# Design review: a minibinder against a PD-(D/E)XK nuclease domain-containing protein

Target, from Gammaproteobacteria bacterium AqS3: MNGEGNGNGGPGGDTSSGGKFENKVIRKAIRILRKNGYRFNKTGVKNVHTVMLGEKHVATICRERAFPKYLKCKKIDCRKLLGKEYWPDAVVIHEEQRMLYIIEAKSQTQGGSVDEKLQTCDFKKRQFKVLAKHLQMRNAEYIYVLEEAWFRNKTFYDEVFKYIKWVGCDYHFDEIPLAQMGLYDTQPDS

Starting binder, 63 residues: MSEDERLRRLMEALGRFGAIYEAVLDAEGREAAFAALRRMIDDLPEEEARFLREELERLERFR

The site was mostly helical. Target F123, Q127 and V130 formed a packing surface among charged residues, including E116, K117, D122, K124 and R126. Binder helix 1 lay along it and reached target K80 to G83, helix 2 touched target E116 and Q119, and helix 3 and the tail extended to target Y163 and W166. Every structure and outcome described here was computed, and none was measured.

## 1. R58W, F62Y and R63M

With R58W, F62Y and R63M, predicted binding deteriorated sharply versus the starting design, which remained the current lead. Binder R58 had formed a salt bridge with target D122, F62 had rested against target Y163, and R63 had only grazed target E159. The mutant could not be placed reliably. Losing the salt bridge may have contributed, but the changes were not separated.

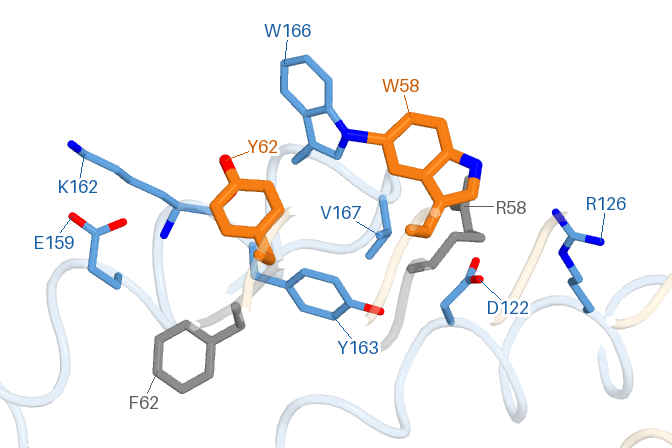
F62Y and R58W near target D122, R126, Y163 and W166, with old side chains gray, new ones orange and target residues blue. In every panel, a dashed line is a polar contact in that particular model; the text goes by what most predictions agree on, which may be fewer bonds.

## 2. E22L and R30F

E22L with R30F probably impaired binding and was dropped. Binder E22 had paired with target K124, while R30 had hydrogen-bonded to target Q119. No dependable complex emerged, plausibly because hydrophobic side chains could replace neither polar interaction.

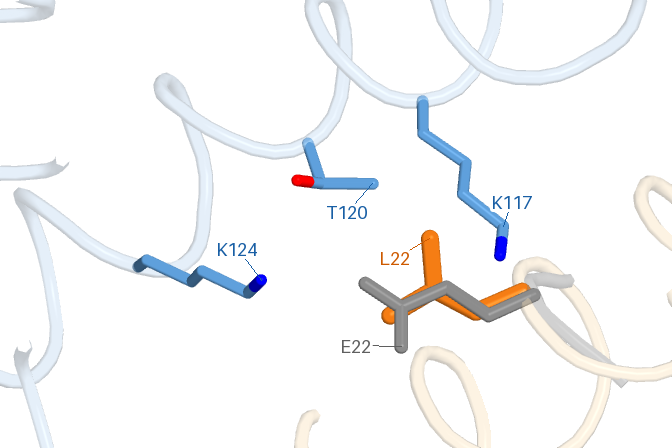
E22L, laid onto the earlier pose, near target K117, T120 and K124.

## 3. F17L and R61K

Applied to this binder, F17L and R61K were predicted to be detrimental, and neither was kept. Binder F17 had leaned on target F123, and R61 on target W166. Both replacements gave up a flat group suited to lying against an aromatic ring, a possible reason that the mutant's position was uncertain.

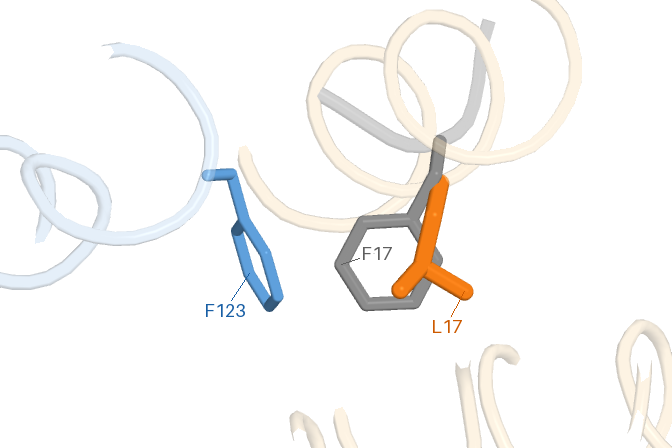
F17L beside target F123.

## 4. Y21R

Put simply, Y21R made the modelled binder stick far less tightly, and it was discarded. The helix 1 tyrosine had hydrogen-bonded to the backbone of target E116 and covered target T120. Arginine can also donate hydrogen bonds, so the lack of a clear binding mode suggested that the rigid, uncharged ring mattered.

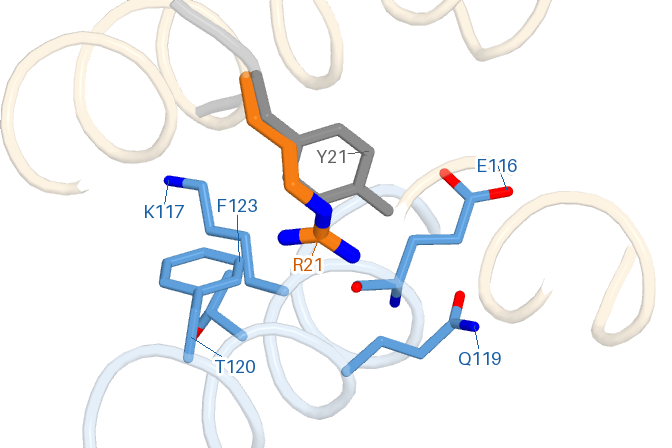
Y21R, laid onto the earlier pose, near target E116, K117 and T120.

## 5. L59V

Swapped into the current lead, L59V impaired predicted binding and was not retained. Binder L59, in helix 3, had met target Q119 through packing and a backbone hydrogen bond. The mutant's placement was unresolved, perhaps because valine has less reach and suits helices less well.

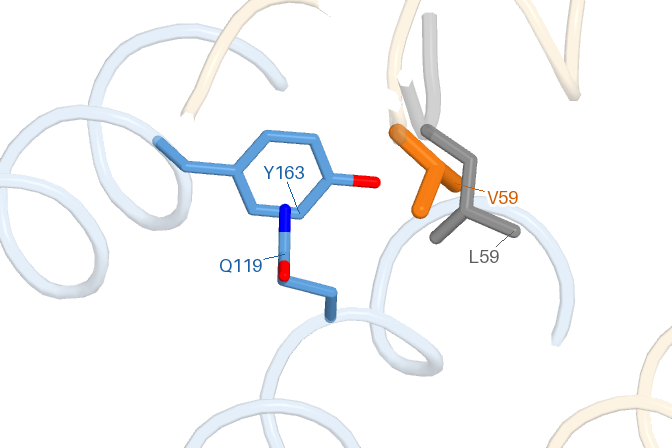
L59V near target Q119 and Y163.

## 6. L25Y

With L25Y, recognition of the target was expected to deteriorate, so leucine stayed. It had fitted against target S113, E116 and K117. A bulkier ring may have been hard to accommodate there, although there was no trustworthy complex to confirm this.

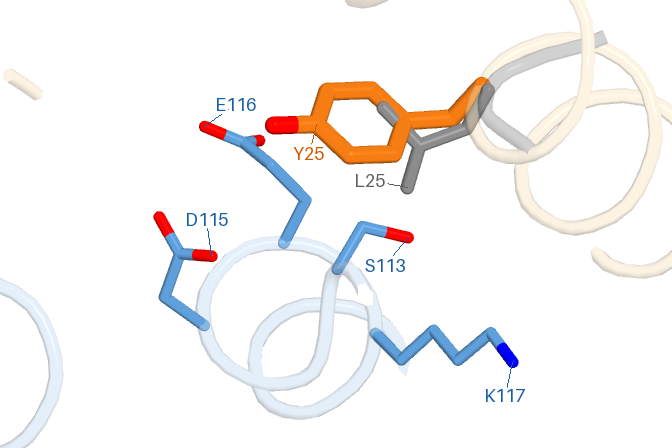
L25Y near target S113, D115, E116 and K117.

## 7. F17Y

With F17Y, computed binding deteriorated greatly versus the current lead, which was kept. The change only added a hydroxyl to the ring that had touched target F123, yet the binder no longer docked convincingly. The position may have been too enclosed for an extra polar group.

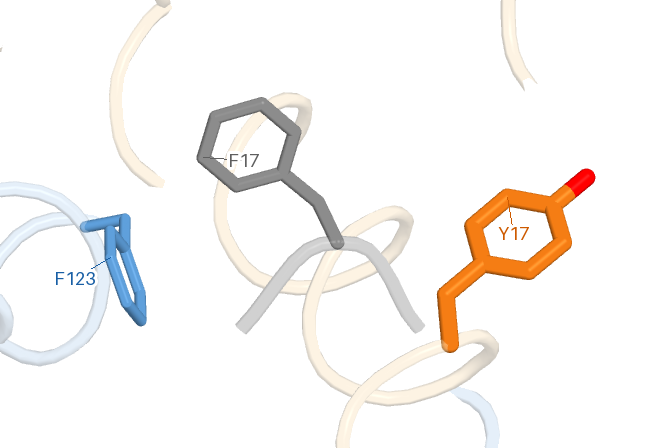
F17Y, laid onto the earlier pose, beside target F123.

## 8. L14F and F51L

L14F with F51L probably impaired binding severely and was set aside. Binder L14 had nestled among target F123, R126 and Q127, whereas F51 had hardly reached target R126. Without a reliable complex, crowding at position 14 could not be distinguished from disturbed packing within the binder.

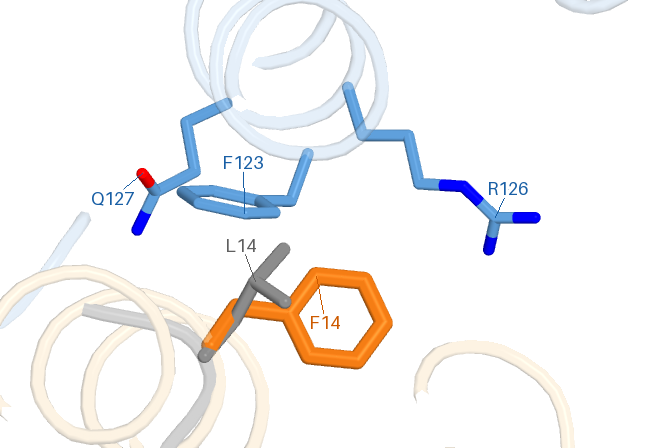
L14F, laid onto the earlier pose, near target F123, R126 and Q127.

## 9. L14A and F62L

L14A and F62L were predicted to be highly detrimental and went no further. Alanine removed most of the side chain that had met target F123, R126 and Q127, while leucine replaced the ring beside target Y163. Reduced hydrophobic coverage could explain why no clear arrangement emerged.

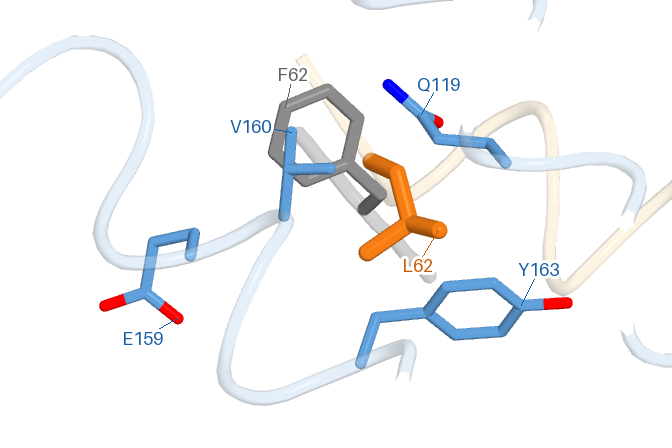
F62L near target Q119, E159, V160 and Y163.

## 10. L14F and E55F

L14F and E55F made the binder stick less tightly in the prediction, leaving the starting design in front. Binder E55 had bridged to target R126 while lying near the like-charged target D122. Phenylalanine removed that charge, but the uncertain docking and the accompanying bulk at binder position 14 obscured its own effect.

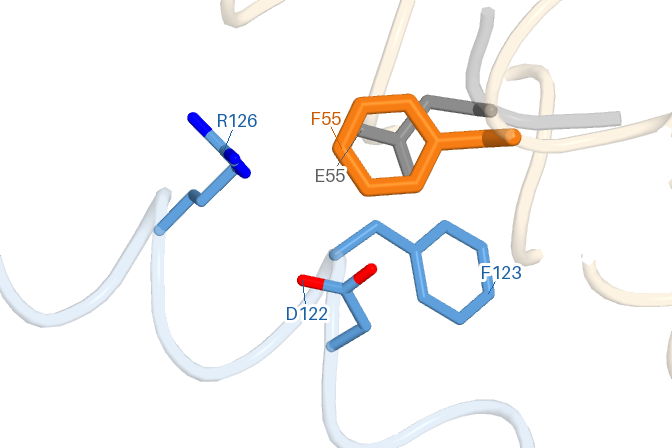
E55F near target D122, F123 and R126.

## 11. E12Q

Swapped into the current lead, E12Q greatly boosted predicted binding and was carried forward. Binder E12 had shared a backbone-to-backbone hydrogen bond with target L82. Q12 instead bonded to the backbone of target K80 and lay against target K80 and G83, while binder G15 took over the bond to L82. Some packing was lost elsewhere, including binder L14 against target R126.

Unlike glutamate, glutamine can donate a side-chain hydrogen bond to a backbone carbonyl, which probably helped anchor helix 1.

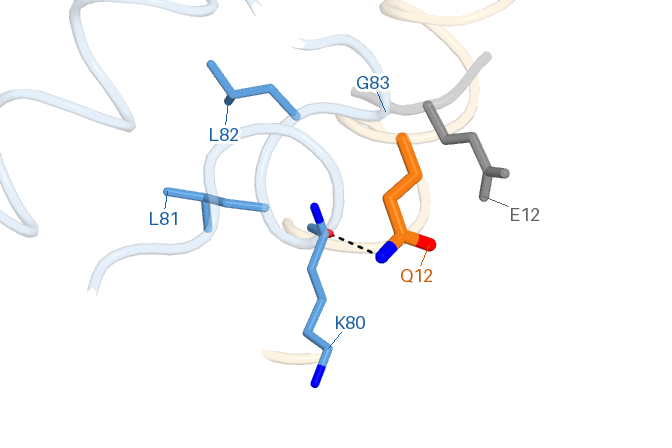
E12Q near target K80, L81, L82 and G83.

## 12. R8V, R16L and R30Y

With R8V, R16L and R30Y, recognition was expected to deteriorate markedly, so the E12Q design stood. Binder V8 touched target L81, L16 made no lasting contact, and Y30 sat against target E116 as arginine had. Binder E22 gained a hydrogen bond to target T120, but G15 lost its bond to target L82. These modest differences did not readily explain so large a decline.

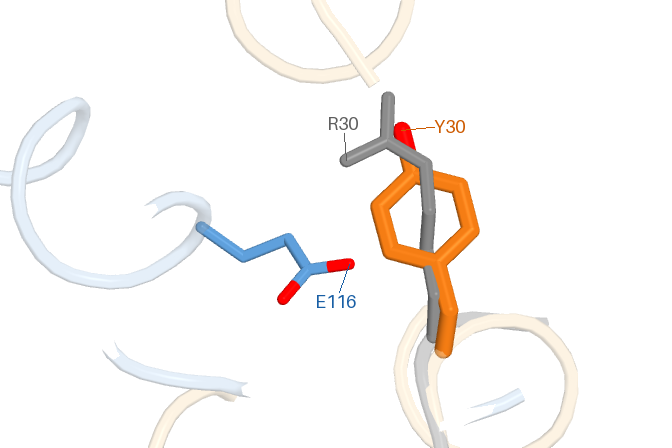
R30Y beside target E116, with the old binder laid onto the new pose.

## 13. L7E and F62Y

With L7E and F62Y, modelled binding improved over the current lead, and both were adopted. Binder L7 had only brushed target V130, whereas E7 pressed against it and formed a salt bridge with target K133. Binder Y62 kept the phenylalanine's contacts with target Q119, E159, V160 and Y163. The new charge pair offered a plausible explanation, though neither change was tested alone.

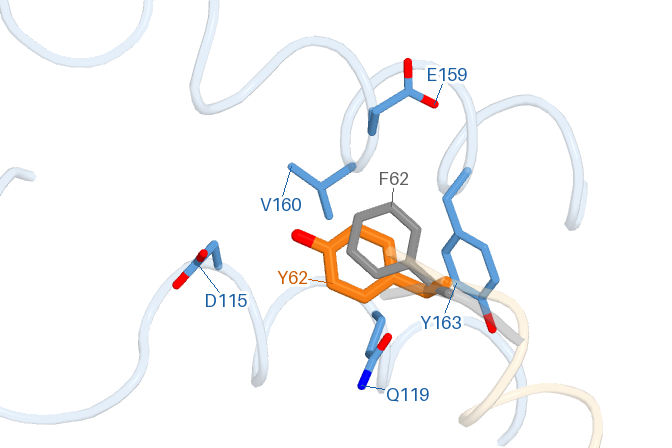
F62Y near target Q119, E159, V160 and Y163.

## 14. L14I and L25E

L14I with L25E probably impaired binding substantially and was rejected. Binder I14 still met target F123 and Q127, but E25 lost the leucine's hold on target S113 and E116, perhaps repelled by the latter's negative charge. The binder shifted, breaking hydrogen bonds from its Y21 to target E116 and Q119 and the salt bridge from its D26 to target K117. New polar contacts from binder R30 and R58 apparently did not compensate.

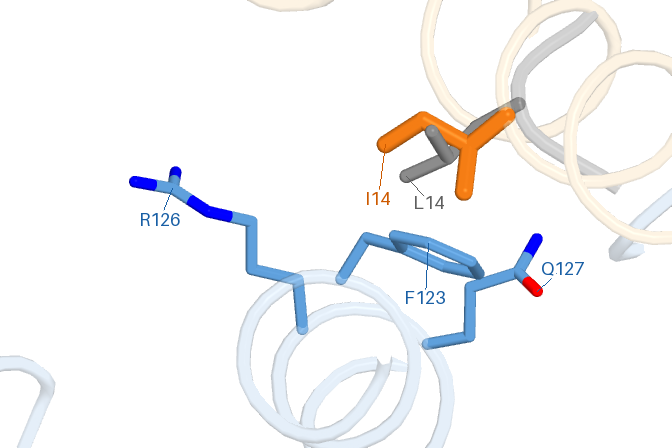
L14I near target F123, R126 and Q127.

## 15. G15A, G18H and E55V

Applied together, G15A, G18H and E55V were predicted to be beneficial, and all entered the current lead. Where the glycines had scarcely made contact, binder A15 met target G83 and K84, and H18 reached target T120, F123 and K124. Binder V55 traded the salt bridge with target R126 for packing against target F123 and R126, removing a negative charge near target D122.

Better filling and the replacement of flexible glycines in a helix may have outweighed the losses, which included the bridge from binder E22 to target K124.

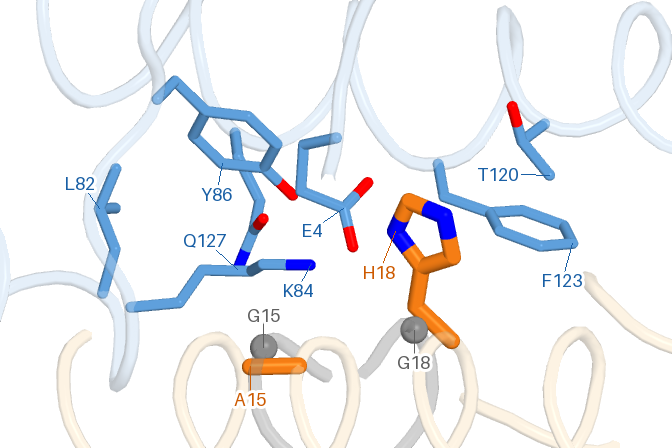
G15A and G18H near target L82, K84, T120, F123 and Q127.

## 16. Q12E, H18G and V55R

Put simply, Q12E, H18G and V55R made the modelled binder stick much less tightly, and none was kept. The reversions gave up the hydrogen bond to target K80 and the histidine's packing around target F123. Binder R55 paired with target D122 but approached the positive target R126 and lost the valine's packing. Either charge at position 55 thus faced a like-charged neighbor.

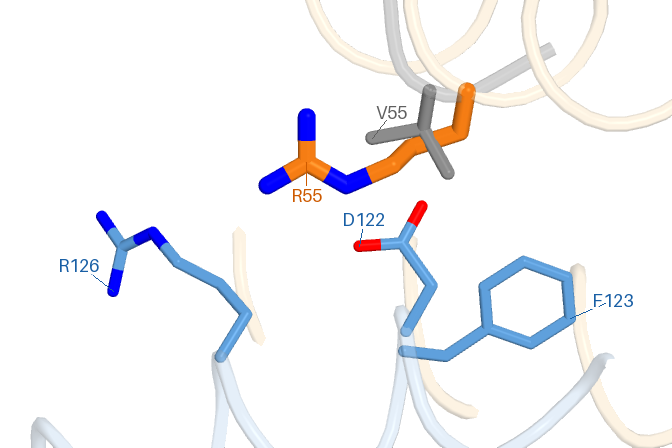
V55R near target D122, F123 and R126.

## 17. Y21R, R58Q and R61K

Swapped into the current lead, Y21R, R58Q and R61K strongly impaired predicted binding and were discarded. They removed the ring lying against target E116, T120 and F123, the charge paired with target D122, and the arginines resting on target W166. No credible complex remained. Y21R had been damaging alone, so the cost of its companions was unclear.

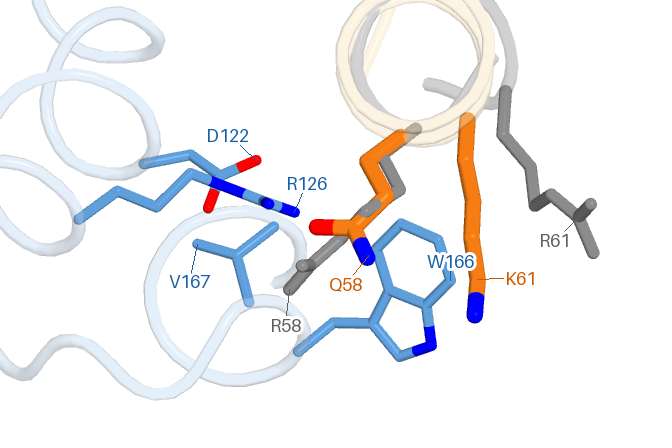
R58Q and R61K, laid onto the earlier pose, near target D122, R126, W166 and V167.

## Final design and target preferences

The best design carried L7E, E12Q, G15A, G18H, E55V and F62Y, and was predicted to bind far better than the start, with a confidently modelled interface.

Final sequence: MSEDERERRLMQALARFHAIYEAVLDAEGREAAFAALRRMIDDLPEEEARFLREVLERLERYR

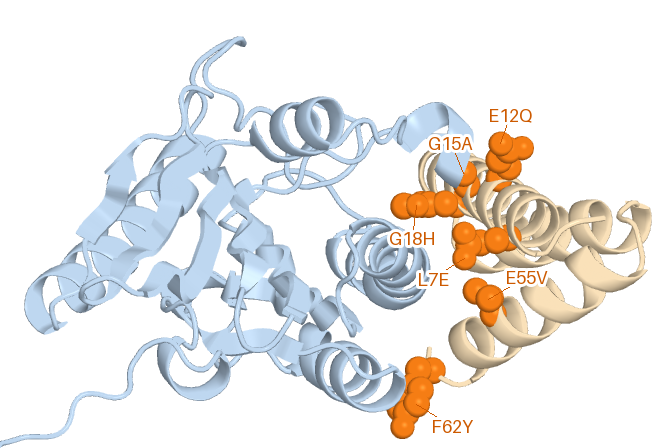
The final complex, with the target pale blue, the binder pale orange and side chains that differ from the start as orange spheres.

The predictions most clearly favored glutamine at binder position 12, hydrogen-bonded to the backbone of target K80. They also favored surrounding target F123 with binder L14, F17, H18, Y21, V55 and L59, a mix of rings and aliphatic side chains, with A15 and L25 extending the packing. Around this core, binder E7 paired with target K133, R58 paired with target D122, and aromatic Y62 lay against target Y163 and W166. Of the retained changes, only E12Q was tested alone.

The predictions disfavored a hydroxyl on binder F17, arginine at 21, tyrosine at 25 and valine at 59. Combined changes also argued, less directly, against replacing binder L14, R30, R58 or R61, placing an acid at 25, or putting either charge at 55 between target D122 and R126.